Designing a minibinder against Modifier of suppressor tRNAs

The target is the protein Modifier of suppressor tRNAs, or possibly one domain of it. Its binding site is a largely hydrophobic face of a β-sheet, with an exposed edge strand and charged residues around the rim.

Target sequence: MYDVKRVIEICEEAYEKVEVVDMGNYTKIKTFYTKVCFFDEPCEMVCEYIVGVMESGIVVTRFKDKRMMVFKTIEEFSYWVGA

The starting binder has 94 residues: PKHRRRFFDEEEEYYEEEESPLVEMYNALIIHIANVVEQFADEEDDTEIEVIAFTDGGEKSIKIPLAKLRKASDPENKKASQKLISKILKRLLQ

Co-folded model of the target and the binder:
């Protein structure tokens, strides 16, 4: 069974909105959140990731900066997202 | 008799049950790299992908040209796949 549901749940707890895009052979996740930018004006942030699931961990690749992040456990990913 | 054969069978099963987590990580990384190559198909060969691992000693990374990821994702080029993934795993697990 995929751990993608756990990845989605973690993202939904950390971000305001999460969209899941099924590419057939892999899953993309879009995360949406609002931060305060210059002079207290809100800015909407959108990030895209390709998600790969291992039995004990995950690998994600962020589109914006093409960084492939390897997490040995789901707990490492959860900690990173919430930090 | 029976007890000796059972004893030997149990030892063989015990050794076969020790599947390497490295093999599982290797296979998952091959699949993920293929997906990355497909997603970035329009990018130039010299585009760099930064691979990052989080270790007890901090963050470690290497930069890999997309050309090498494309070679590693070719199912007919298993040597390239093995070289690249072994390099990644060696950096991540040190």
């Amino acid at each position: 069974m995929y751990d993608v549901k756990r990845v989605i749940e973690i993202c939904e707890e950390a971000y305001e909105k999460v969209e899941v895009v099924d590419m057939g052979n892999y899953t993309k996740i879009k995360t949406f959140y609002t931060k305060v930018c210059f002079f207290d004006e809100p800015c909407e942030m959108v990030c895209e990731y390709i998600v790969g699931v291992m039995e004990s961990g995950i690998v994600v690749t962020r589109f914006k900066d093409k960084r492939m992040m390897v997490f040995k456990t789901i707990e490492e990913f959860s900690y990173w997202v919430g930090a | 008799p029976k007890h000796r054969r059972r004893f030997f069978d149990e030892e063989e099963e015990y050794y076969e049950e020790e599947e390497s987590p490295l093999v599982e990580m290797y296979n998952a990384l091959i699949i993920h790299i293929a997906n990355v190559v497909e997603q970035f198909a329009d990018e130039e060969d010299d585009t760099e992908i930064e691979v990052i691992a989080f270790t007890d000693g901090g963050e470690k990374s290497i930069k890999i040209p997309l050309a090498k990821l494309r070679k590693a994702s070719d199912p007919e080029n298993k040597k390239a796949s093995q070289k690249l993934i072994s390099k990644i795993l060696k950096r991540l697990l040190q």

Every structure and every effect on binding described here is computed, not measured.

The binder's first helix lies across target residues I50, M54, V59, T61 and F63, while its first strand pairs with the target's edge through backbone hydrogen bonds to K66, M68 and V70. Each candidate carries substitutions in the template, meaning the best binder so far.

1. H32Y/A53T/L69F ranks about level with the starting design, which remains the template. In the first helix, tyrosine at position 32 keeps the histidine's hydrogen bond to target T61 and adds others to the backbone of I50, V59 and T61. Binder T53 settles against target V70, and F69, in the second helix, reaches target M68. Binder Q39, however, loses its hydrogen bond to target Y26, and I49 leaves target M68, so gains and losses may cancel.

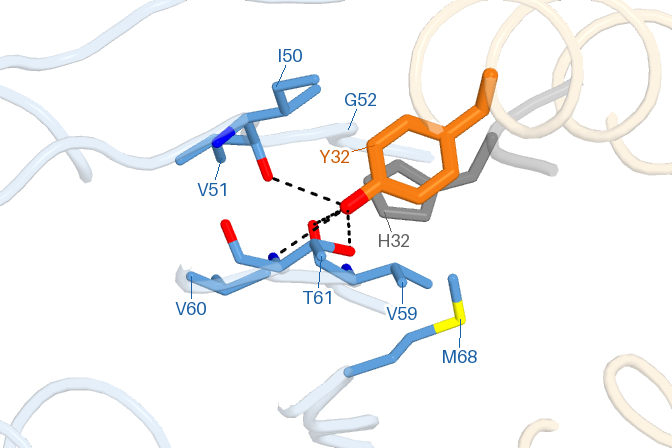
H32Y, with the old side chain in gray, the new one in orange, and target residues including I50, V59, T61 and M68 in blue. Each close-up shows one of several predicted models, with close polar atoms joined by dashes; the discussion ignores those that don't recur across predictions.

2. With H32M/N35Q, the modelled interaction gets much weaker. Methionine still covers target I50, V51, V59 and M68, but the hydrogen bond to T61 is gone. Binder Q35 gains a hydrogen bond to target Y26 as Q39 loses its own. Since histidine and tyrosine both bond to T61, a polar partner for this hydroxyl probably matters, although N35Q could share the blame.

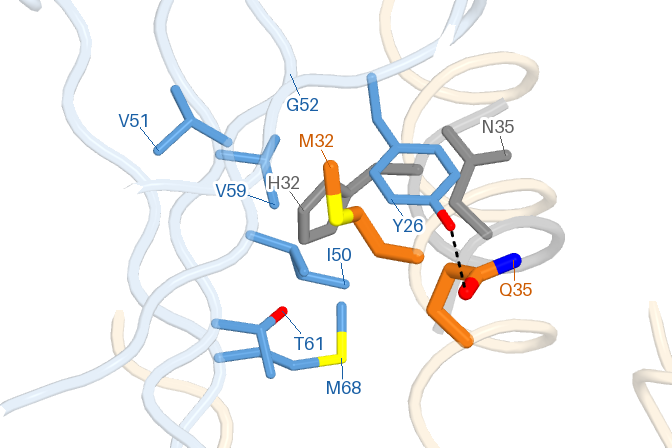
H32M/N35Q beside target Y26, I50, V59, T61 and M68.

3. E24S/E38Q/L92R leaves the ranking essentially unchanged and is not kept. The short serine gives up most of the contact with target E55, and Q38 only grazes target N25 and Y26. In the third helix, R92 hydrogen bonds to the backbone of target S56 and K72, while its neighbor L93 loses contact with K72. These exchanges at the rim bring no net benefit.

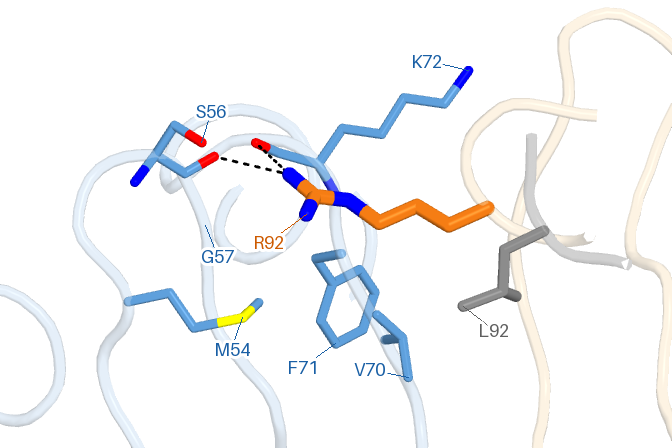
L92R near target S56, V70 and K72.

4. A28L/I31Q/E43D ranks higher and becomes the template. Alanine at position 28 of the first helix reaches only target M54, whereas leucine spreads over G52, V53, M54, G57, I58 and V59. Binder Q31 brushes target N25, and D43 keeps the salt bridge to target K66 with less packing. Filling a nonpolar patch with leucine is the likeliest source of the gain, though no candidate tests it alone.

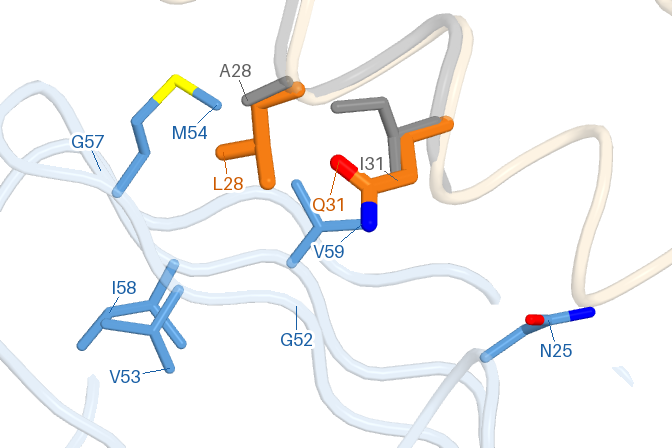
A28L/I31Q with target N25, G52, M54 and V59.

5. Q39E/D43E is predicted to bind more tightly, and both substitutions are carried forward. Glutamate at position 39 retains the glutamine's hydrogen bond to target Y26 and its packing against I50 and F63, and the new charge adds a salt bridge to K28. Restoring glutamate at loop position 43 recovers packing along target K66. Each acid now lies against a lysine, and either may contribute.

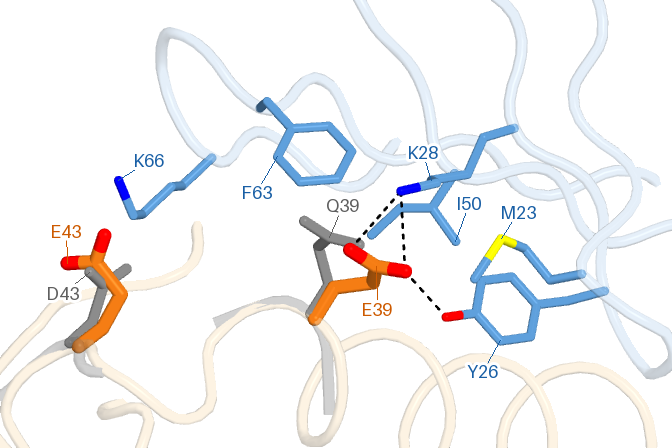
Q39E/D43E with target Y26, K28, F63 and K66.

6. E39S/F40R/L69N ranks far lower. The binder cannot be placed reliably on the target, so only the old contacts offer clues. Serine lacks the reach and charge that link E39 to target K28. Arginine puts a positive charge where F40 lies against target T61, F63 and the likewise positive K66. Binder L69 hardly meets the target, but a polar replacement might disturb the binder's own packing.

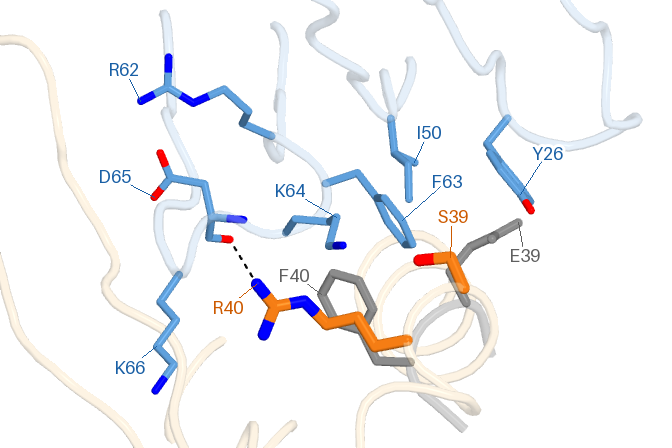
E39S/F40R with target Y26, I50, F63 and K66.

7. I49N/L69G is expected to hurt binding badly. In the first strand, isoleucine touches target K66 and M68, while asparagine keeps only K66. Glycine at position 69 removes a faint contact with M68 as well. The target's methionine probably prefers hydrophobic neighbors, and glycine may also destabilize the binder's second helix.

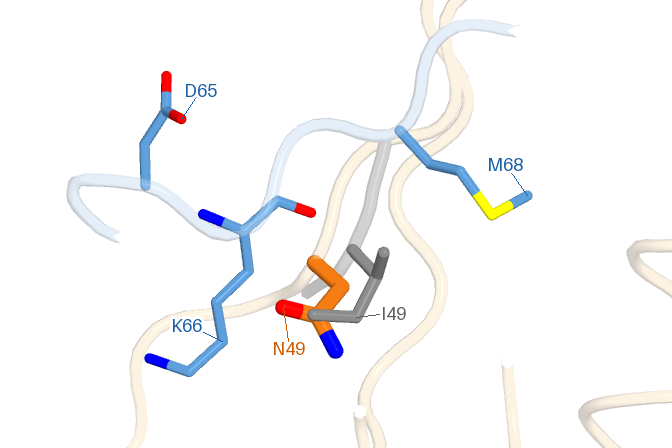
I49N beside target D65, K66 and M68.

8. E44S/I52A makes no appreciable difference, and the template stays. Loop position 44 has no lasting target contact with either residue. Alanine at strand position 52 loses packing against target R67, but still touches M69 and keeps the backbone hydrogen bonds to M68 and V70. Strand pairing appears to matter more here than side-chain size.

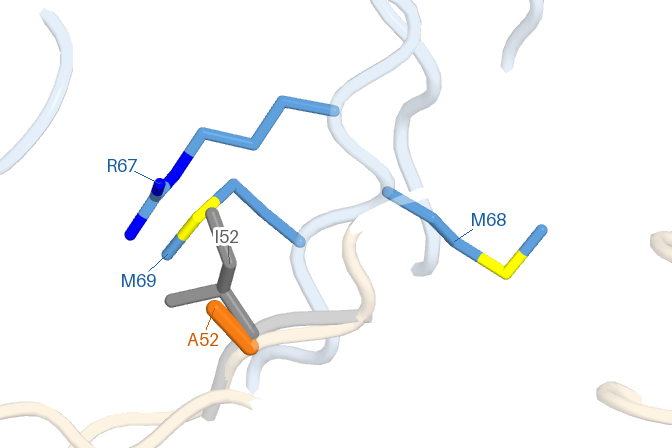
I52A against target R67, M68 and M69.

9. E24Q/E59M also ranks alongside the template and is set aside. Glutamine removes a negative charge near target E55 while preserving hydrogen bonds to S56. Methionine, in the second strand, gives up a salt bridge to target R67. The effects may offset each other, or both may be small.

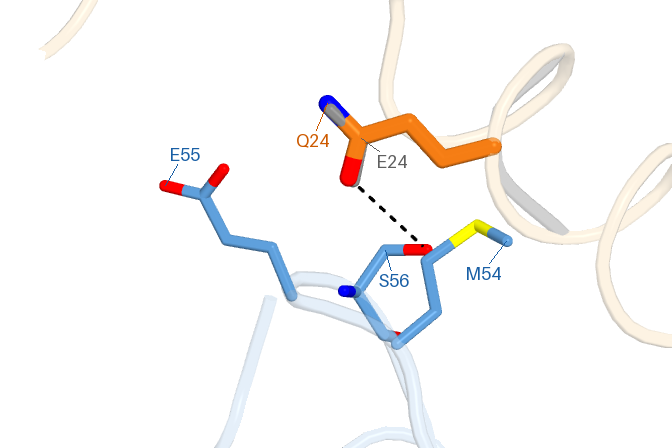
E24Q near target M54, E55 and S56.

10. H32I/E39W/I49Q ranks much worse. No dependable arrangement of the complex emerges, so the explanation rests on chemistry. Isoleucine cannot hydrogen bond to target T61 through its side chain, bulky tryptophan cannot form the salt bridge to K28, and glutamine brings a polar group toward M68. Their separate costs are unknown.

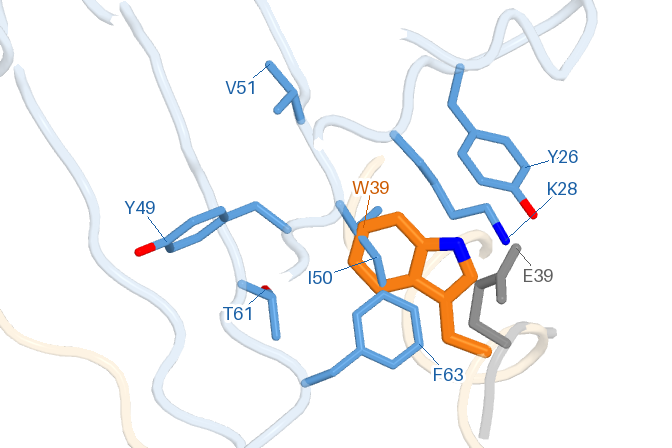
E39W, laid onto the template's pose, with target Y26, K28, I50 and F63.

11. With E24G/E38K, the modelled interaction gets stronger, giving a new template. Glycine removes the acid beside target E55 and hydrogen bonds to S56 through its backbone. Binder K38 only skims target Y26, as the glutamate does, and F40 gains contact with target I50. Charge relief alone is an unlikely explanation, since the candidates with serine or glutamine at position 24 show no gain. The helix may sit slightly differently, but the contacts do not settle the cause.

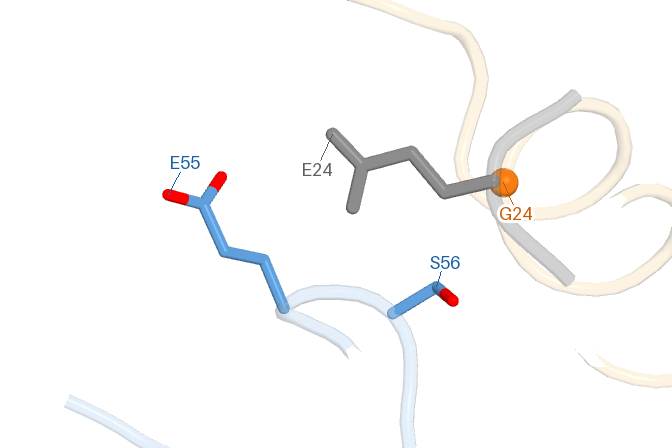
E24G beside target E55 and S56.

12. F40M/I52A is predicted to bind more weakly. Near the end of the first helix, M40 holds on to target F63 and K66 but loses the phenylalanine's contacts with I50 and T61. The salt bridge from binder E43 to target K66 also disappears. A52 again keeps the strand pairing, and because it is tolerated in candidate 8, suspicion falls on the loss of the aromatic ring.

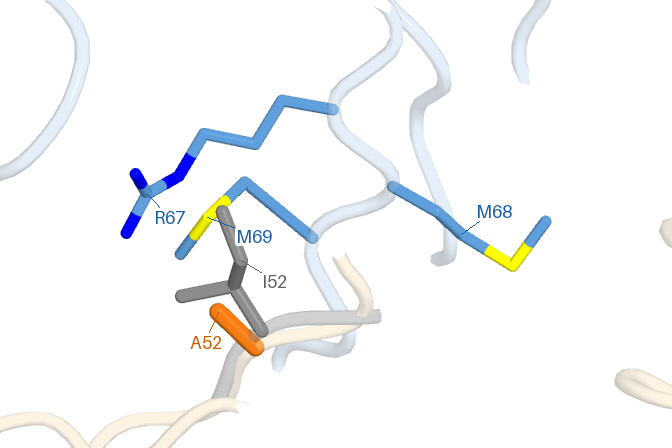
I52A alongside target R67, M68 and M69.

13. M25L/F40M ranks far below the template. Binder M25, early in the first helix, rests on target V70 and K72, whereas leucine makes only glancing contact with S56 and V70. Binder L93 also leaves K72, and M40 again misses target I50 and T61. The steeper fall than in candidate 12 suggests that position 25 benefits from methionine's long, flexible chain.

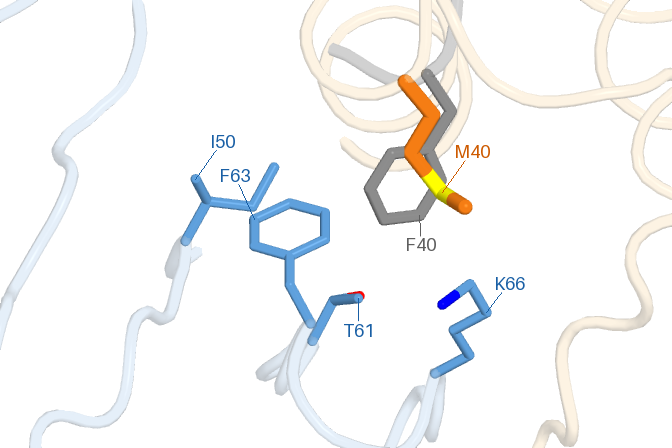
F40M with target I50, T61, F63 and K66.

14. K38S/E48L has little effect on the ranking and is not adopted. Serine loses a marginal contact with target Y26, and strand position 48 scarcely meets target K66 as either glutamate or leucine. Binder K38 thus seems dispensable, which points indirectly to G24 as the useful change in candidate 11.

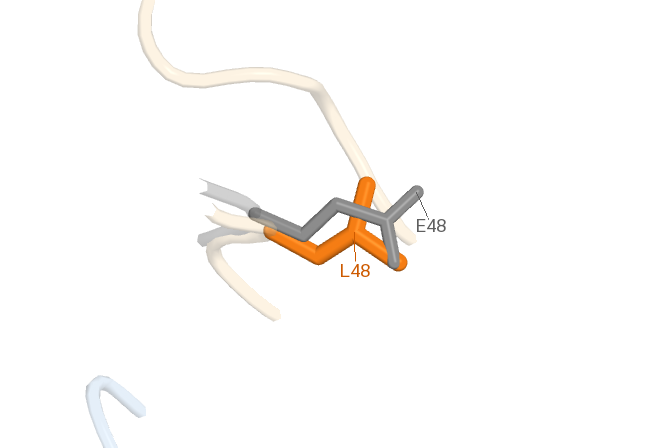
E48L, with no target residue close enough to be drawn.

15. For F40M/T47E/I52A, the modelled interaction gets weaker. Glutamate at loop position 47 lies against target K66, as threonine does, without forming a salt bridge. Otherwise the losses resemble those of candidate 12: M40 leaves target I50 and T61, A52 leaves R67, and E43 parts from K66. An extra acid nearby evidently does not compensate.

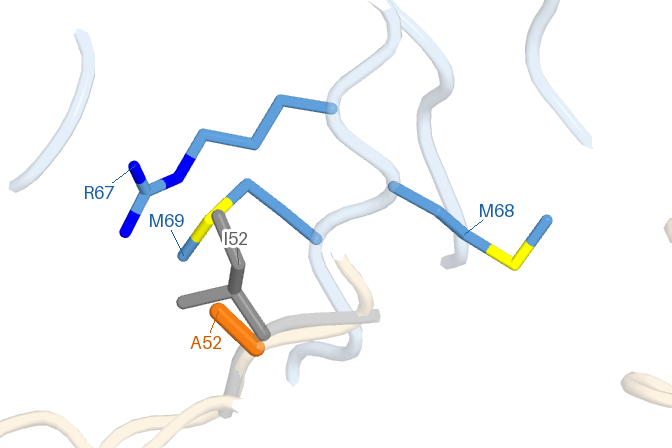
I52A next to target R67, M68 and M69.

16. M25Y/E48W ranks lower. Tyrosine keeps contact with target K72 but loses V70, while binder L28 slips off target G52 and L93 off K72. W48 stays at the fringe of target K66. As with leucine, replacing M25 costs packing on V70, so position 25 is the more plausible cause.

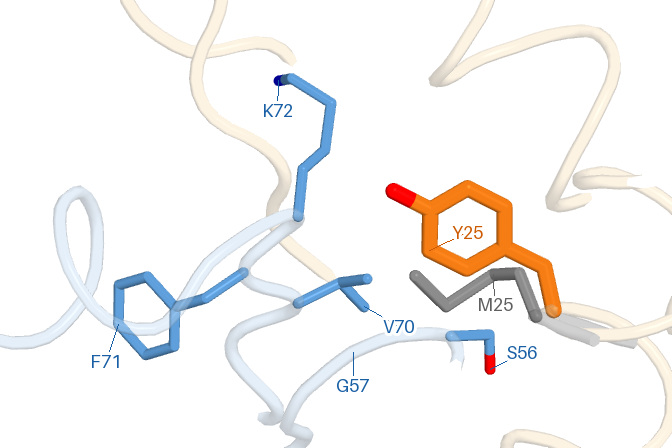
M25Y near target S56, V70, F71 and K72.

17. L28D/F40Q/V51H is expected to hurt severely, and yields no trustworthy placement of the binder. Aspartate puts a charge where leucine covers the patch around target M54 and V59. Glutamine replaces the ring lying on target I50 and F63, and histidine replaces a strand valine that touches target M68. Making these hydrophobic positions polar together probably undermines the interface, though none can be singled out.

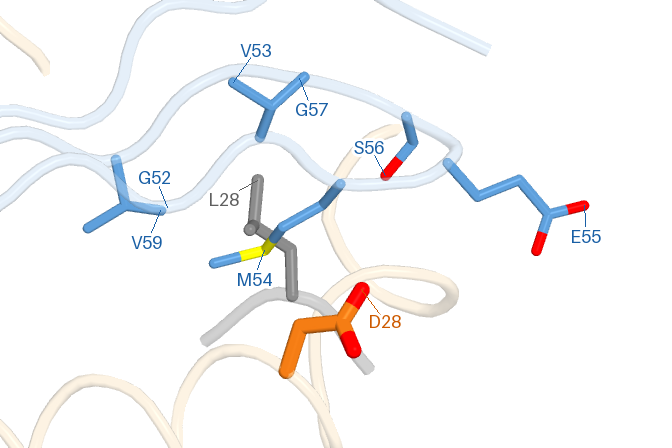
L28D with target G52, V53, M54, G57 and V59.

The best design is candidate 11, which differs from the start by E24G/A28L/I31Q/E38K/Q39E. It ranks far higher than the starting binder, and its interface is predicted with confidence.

Final sequence: PKHRRRFFDEEEEYYEEEESPLVGMYNLLIQHIANVVKEFADEEDDTEIEVIAFTDGGEKSIKIPLAKLRKASDPENKKASQKLISKILKRLLQ

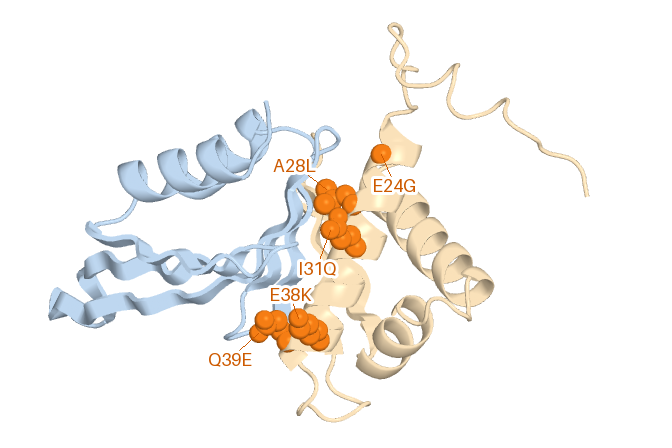
The final complex, with the target in pale blue, the binder in pale orange, and side chains that differ from the start as orange spheres.

Against this target, the predictions favor a helix that covers the sheet with well-fitted hydrophobic side chains: flexible methionine at binder position 25 for target V70 and K72, leucine at 28 for the patch around M54 and V59, and phenylalanine at 40 for I50, T61 and F63. They also favor a hydrogen-bonding ring, histidine or tyrosine, at 32 for target T61, glutamates at 39 and 43 for target K28 and K66, and probably glycine at 24.

Along the target's edge strand, they favor backbone pairing through binder positions 50 and 52, with nonpolar residues at 49 and 51 against target M68. Binder positions 38, 44 and 48 appear tolerant. The changes to avoid are polar replacements at the hydrophobic contacts, loss of the ring at 40, leucine or tyrosine at 25, and removal of the partners for target T61 and K28. Because every candidate combines substitutions, each of these preferences remains an inference.